Side-chain changes in a minibinder for a cannabis RNase H domain protein

The target was an RNase H type-1 domain-containing protein from Cannabis sativa, possibly just one domain of it: MIVFKLNVDAVLDSSRSKIGIGVIVRNSAGQVIAALSTPAIGNFKPQEIEAKAMSVGLSWAQKYQLPIDFVETDCLILVNALNGCISQHSGFYDLVFDVKFHLSNFSNACVSHIRRDANQAAHSLARHALQLDNECIWLEDIPSTIFSVVVNDII

The starting design was a 90-residue helical minibinder: HLQKKLDELFEAFLAFMYEAQNGLDYEDTLAELAARIAEVGEDKGENPEFQALAQAFADVAANQDSPDFEDYLNELSKAQFRFMDDVMNQ

Predicted starting complex, target first:
């Protein structure tokens, strides 16, 4: 049975109002199925960047029809917010709502917290994204029926 | 009045957690969170979920050098969201 796990991380460069977003999808054998490194421009508070990154990663995974079963982050507040009720008075909760919306597109996706040293690939992709103007996508061992051959660096 | 104190508490919580989890200097955000907890305690001091939040915060403050510091942060985070859920359902 194919089980895909999505890891996500973000890094902030407040001097440029820029965040780097890193996403990596692996199968149960640990093989990389797909990866994303993408910048985002915006005035995000530091505590908001992980929620933004997870929303972007899930939207991207849905676009490429990747069946995500597990979502992992090293951000405690995001995991605990996703397990709780939505408050209505912060930009943080707006982003949590977006994550919940994108999660609903995956049948039984589970979100869990992992330690930072277990999330190094996503972190490296996020740092790399700060050097980019456009997203970079890596596709390996993806069935040909997933049309994900578009190289997004032409935008 | 109380809603403003709750909003300020939540923002202080978020700022502290970000800095603590990322190995940043959190001296100022820790102090700000302590102040927001005290202010909310004027209104919610007998609420059991608030008391759990205050205790979880005290445990974080006392265990900053512990190899289990992130476990204390997780308990603070869970207590914060439980408290917010409790007050939103009243």
């Amino acid at each position: 049975m194919i089980v895909f796990k999505l890891n996500v991380d973000a890094v902030l460069d407040s001097s440029r109002s820029k965040i780097g977003i890193g996403v990596i999808v692996r199968n149960s054998a640990g093989q990389v199925i797909a990866a994303l490194s993408t910048p985002a421009i915006g005035n995000f508070k530091p505590q908001e960047i992980e929620a933004k990154a997870m929303s972007v990663g899930l939207s991207w995974a849905q676009k490429y029809q990747l069946p995500i079963d597990f979502v992992e982050t090293d951000c405690l507040i995001l995991v605990n917010a996703l397990n709780g009720c939505i408050s209505q008075h912060s930009g943080f909760y707006d982003l949590v709502f977006d994550v919940k919306f994108h999660l609903s597109n995956f049948s039984n996706a589970c979100v869990s917290h992992i330690r930072r040293d277990a999330n190094q690939a996503a972190h490296s992709l996020a740092r790399h994204a700060l050097q980019l103007d456009n997203e970079c996508i890596w596709l390996e061992d993806i069935p040909s029926t997933i049309f994900s051959v578009v190289v997004n660096d032409i935008i | 009045h109380l809603q403003k104190k709750l909003d300020e508490l939540f923002e202080a919580f978020l700022a502290f957690m970000y800095e603590a989890q990322n190995g940043l200097d959190y001296e100022d955000t820790l102090a700000e969170l302590a102040a927001r907890i005290a202010e909310v305690g004027e209104d919610k001091g007998e609420n059991p979920e608030f008391q759990a939040l205050a205790q979880a915060f005290a445990d974080v403050a006392a265990n900053q050098d512990s190899p289990d510091f992130e476990d204390y942060l997780n308990e603070l985070s869970k207590a914060q969201f439980r408290f917010m859920d409790d007050v939103m359902n009243q």

The site combined helices and loops of the target. Its L76, I77, A81, F92 and Y93 offered a largely hydrophobic surface, accompanied by polar groups from K45, Q47, N80 and R116. The binder met it with its first and fourth helices. The structures here were computed, and each effect on binding came from a calculation rather than an experiment. Every design was built from, and compared with, the best one so far, called the parent.

1. M88A shortened a methionine on the binder's fourth helix that only grazed target Q88. The variant was predicted to bind on par with the parent, and the change was not kept. The alanine rested against target S87. The long methionine apparently contributed little that a methyl group could not replace.

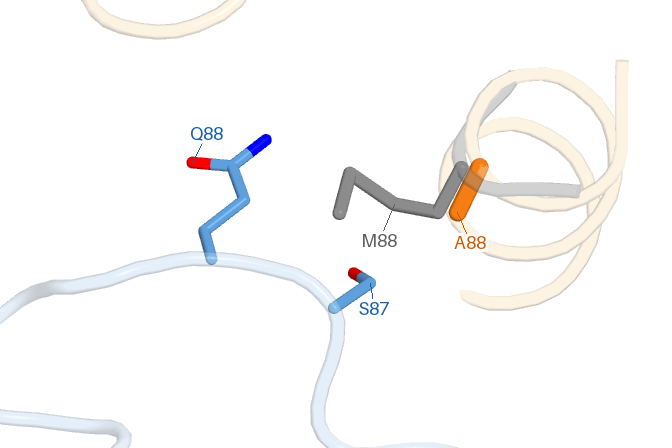
M88A beside target S87 and Q88, with the old side chain in gray, the new one in orange and target residues in blue. Each close-up shows one of several predicted models, with close polar atoms joined by dashes; the text follows the consensus of the predictions, so the two can differ.

2. F81S replaced a fourth-helix phenylalanine that nestled among target I77, N80, A81, F92 and Y93. Given this change, the model expected greatly diminished binding, so the parent stayed. No reliable bound arrangement emerged. A small, polar serine probably left empty the hydrophobic space that the ring had filled.

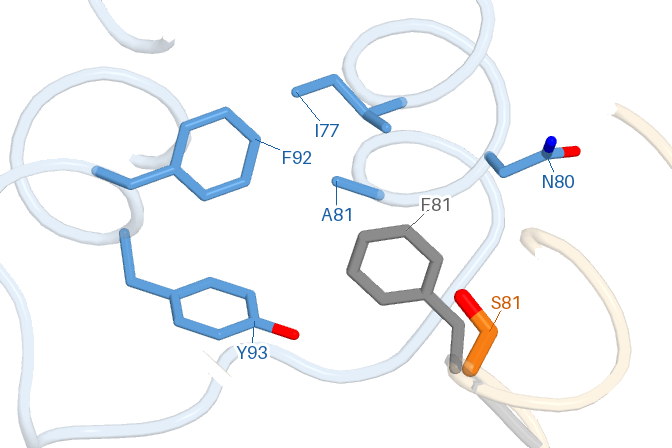
F81S laid onto the parent's pose, with target I77, N80, A81, F92 and Y93.

3. N74T altered a fourth-helix asparagine that lay against target L76 and hydrogen-bonded to target N80. The change severely impaired predicted binding and was dropped. The model could not place this binder with confidence. Threonine is polar too, but its hydroxyl may not reach as far as the asparagine amide, and its branch close to the backbone is less comfortable in a helix.

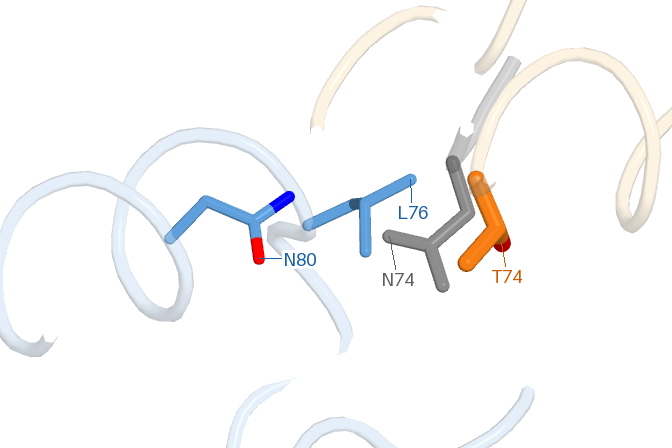
N74T with target L76 and N80.

4. L14F put an aromatic ring in place of a first-helix leucine that contacted target Q47 and F92. Modelled recognition of the target was far poorer, and the leucine stayed. The complex had no dependable geometry to inspect, but a plausible reading is that the larger, flatter ring did not fit the space between the proteins.

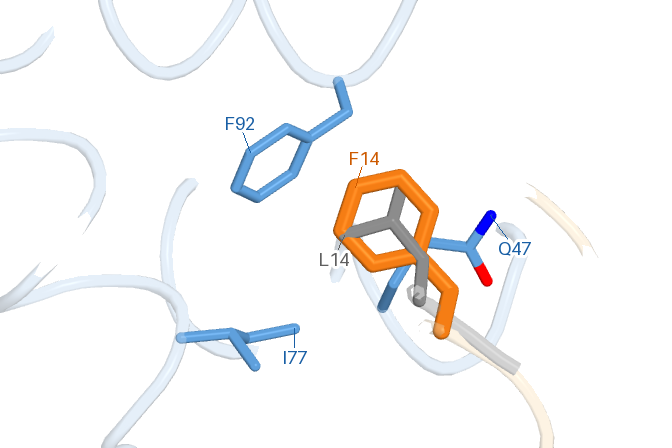
L14F with target Q47, I77 and F92.

5. F81I returned to the binder phenylalanine seated among target I77, N80, A81, F92 and Y93, this time with an aliphatic replacement. The variant was expected to bind much more weakly than the parent and was set aside. Its position on the target was uncertain. Taken with the serine result, this suggested that hydrophobicity alone was not enough, and that the ring's size and shape mattered.

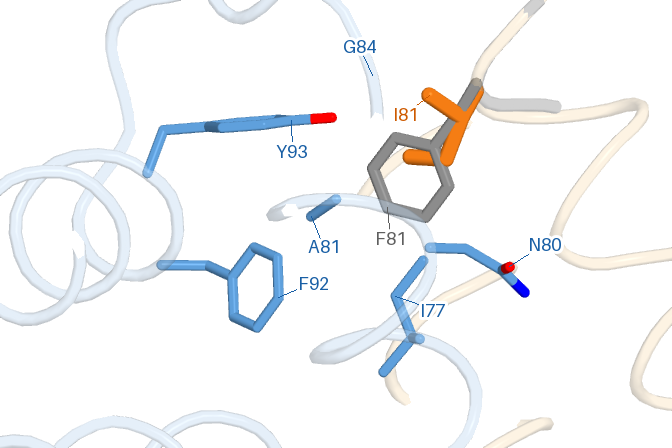
F81I with target I77, N80, A81, G84, F92 and Y93.

6. E70Y changed a fourth-helix glutamate that made only glancing contact with target L76 and H113. The model expected diminished binding, so the glutamate remained. The tyrosine lay against both target residues and formed hydrogen bonds to H113 and the backbone of target D74. These new contacts did not explain the decline. One possibility is that the negative charge had been useful near target R115.

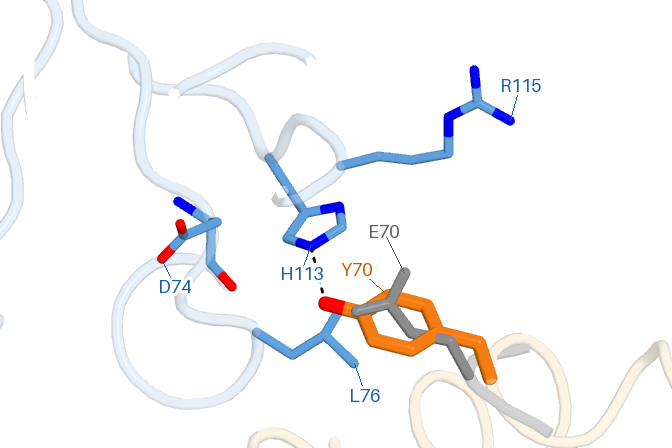
E70Y with target D74, L76, H113 and R115.

7. F10L swapped a first-helix phenylalanine, which leaned on target F92 and Y93, for leucine. It improved predicted binding, and this design became the parent. The leucine kept the contact with Y93, gave up F92 and met target Q88. A smaller hydrophobic side chain may have let the helix settle more comfortably beside the target's aromatic pair.

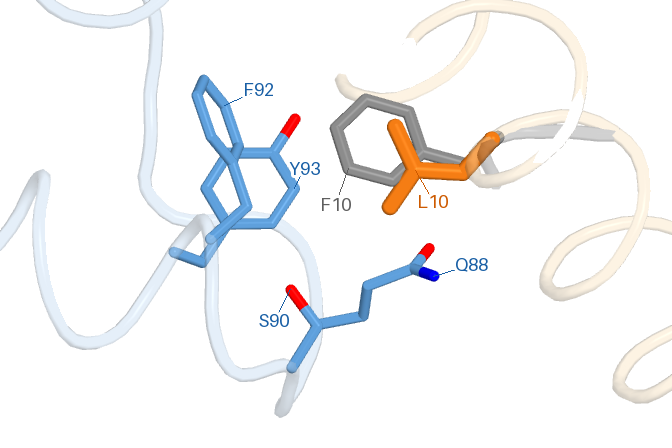
F10L with target Q88, S90, F92 and Y93.

8. K78R exchanged one positive residue for another on the fourth helix, where the lysine just brushed target N80. Computed recognition of the target was poorer, and the change was not carried forward. The arginine touched N80 just as lightly, so the contacts offered no explanation. Preserving the charge was evidently not sufficient.

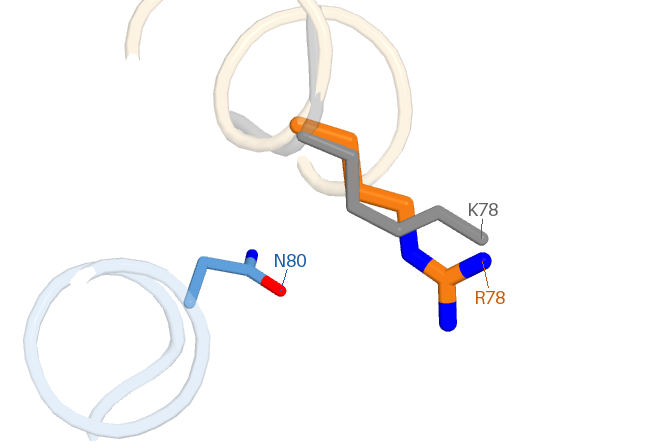
K78R with target N80.

9. F81I was tried on the parent that now carried L10, where the phenylalanine still contacted target I77, N80, A81, F92 and Y93. Binding was predicted to be far weaker, so F81 stayed. This time the model did place the binder, and the isoleucine touched only N80 and A81. Losing I77, F92 and Y93 supported the idea that the ring reached hydrophobic surface that a shorter side chain could not.

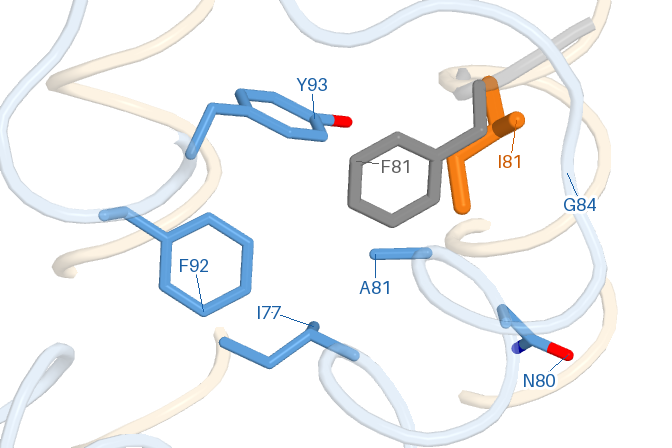
F81I in the L10 binder, with target I77, N80, A81, G84, F92 and Y93.

10. K78A cut the binder lysine that skimmed target N80 down to a methyl group. The model expected sharply diminished binding, and the parent was retained. No trustworthy complex was found. One faint contact could hardly account for this. Since arginine had also fallen short, lysine's particular combination of charge and slender shape may have mattered, though the mechanism was unclear.

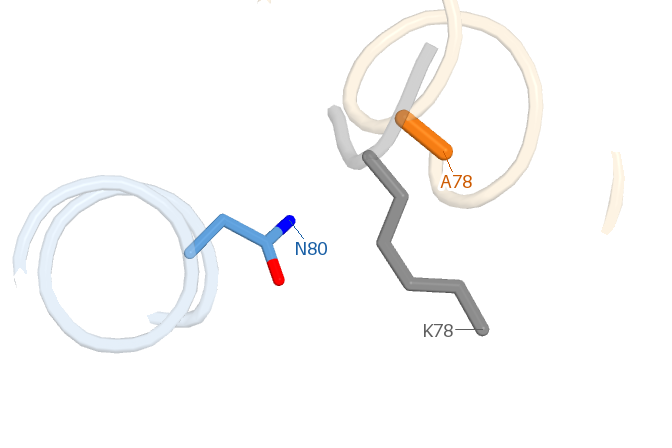
K78A with target N80.

11. A15V enlarged a first-helix alanine that sat at the fringe of target Q47. The change improved modelled binding and joined F10L in the new parent. The valine's contact with Q47 remained marginal. Its extra bulk might have subtly adjusted the local packing, but the contacts showed no clear cause for the gain.

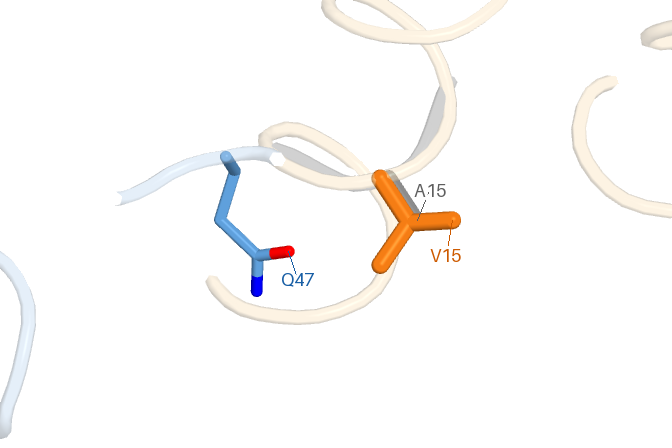
A15V with target Q47.

12. K44L replaced a lysine on the binder's second helix that had no consistent contact with the target. Predicted recognition was essentially intact, and with no clear gain the parent stayed. The leucine also made no lasting contact. Elsewhere, binder D85 stopped resting against target C85, at no evident cost. The exchange was probably tolerated because it lay outside the interface.

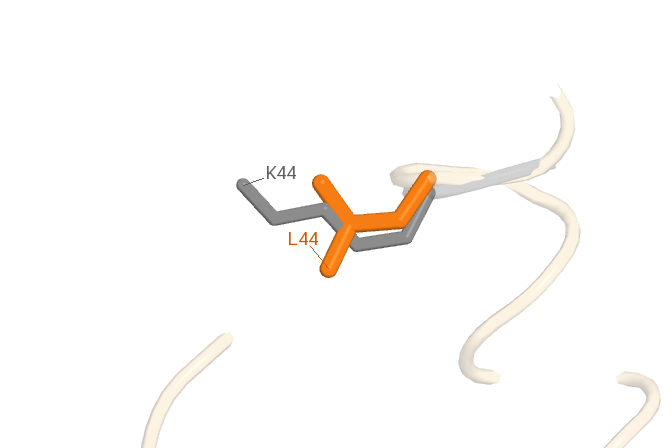
K44L, with no target residue close enough to be drawn.

13. Y18T substituted threonine for a first-helix tyrosine that lay across target P46 and Q47. The variant was expected to bind more strongly than the parent, and it became the new parent, carrying L10 and V15 along. The threonine kept both contacts. With a methyl group and a hydroxyl, it may have suited this partly polar patch while taking up much less room.

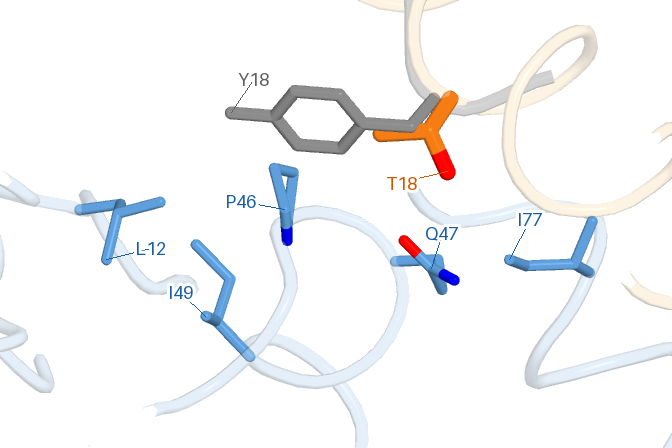
Y18T with target L12, P46, Q47, I49 and I77.

14. L14F was tested on this updated parent, in which the leucine touched target I77 as well as Q47 and F92. The model expected greatly diminished binding, and L14 was kept. As before, it could not settle on a convincing complex. Smaller side chains at binder positions 10 and 18 had apparently not made room for a ring between them.

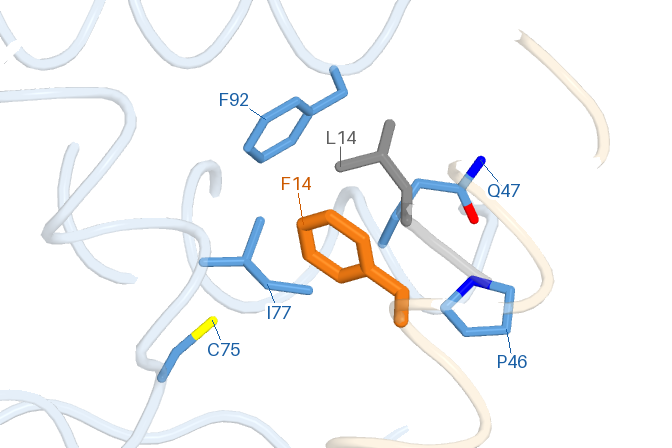
L14F in the updated binder, with target P46, Q47, C75, I77 and F92.

15. E70D shortened the binder glutamate that now lightly touched target L76, H113 and R115. The change badly impaired predicted binding and was discarded. The aspartate retained only a faint contact with L76. Alongside the tyrosine result, this suggested that the position needed both negative charge and enough length to approach H113 and R115, although such slight contacts left that explanation tentative.

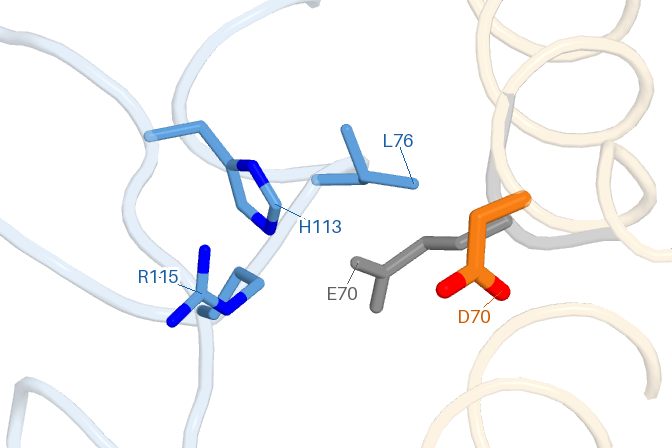
E70D with target L76, H113 and R115.

The best design overall was F10L/A15V/Y18T, with a confidently modelled interface and far better predicted binding than the starting design: HLQKKLDELLEAFLVFMTEAQNGLDYEDTLAELAARIAEVGEDKGENPEFQALAQAFADVAANQDSPDFEDYLNELSKAQFRFMDDVMNQ

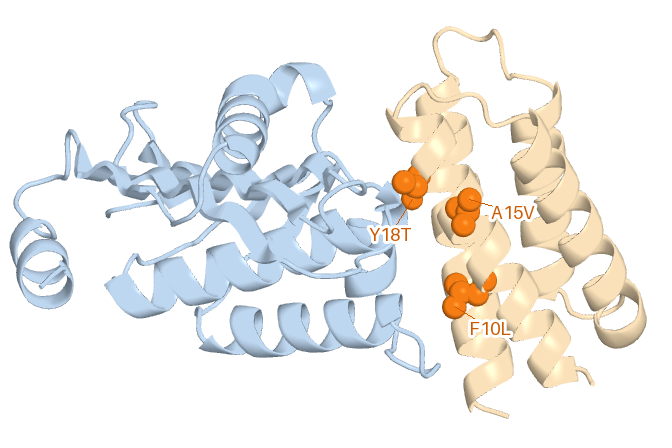
The final complex, with the target in pale blue, the binder in pale orange and the side chains that differ from the start as orange spheres.

For this target, the predictions favored a closely fitted hydrophobic center. Binder F81 needed its aromatic ring to span target I77, F92 and Y93, and binder position 14 preferred leucine to phenylalanine. Binder F13 and M17, never varied, added cover over target I77. On the first helix, the model preferred leucine to phenylalanine at position 10, threonine to tyrosine at 18, and valine to alanine at 15.

Around that center, the predictions favored polar side chains with the right reach, notably binder N74 at target N80. Other modelled links, not tested by substitution, joined binder D7 to target Q88, E11 to K45 and Q47, N22 to R116, S77 to N80, Q21 to the backbone of D74 and L76, and D85 to the backbone of C85. Binder E70 and K78 were best left alone despite their sparse contacts, while positions 44 and 88 tolerated the changes tried. The predictions argued against shrinking binder F81, enlarging L14, or assuming that a similar side chain is a safe replacement at 70, 74 or 78.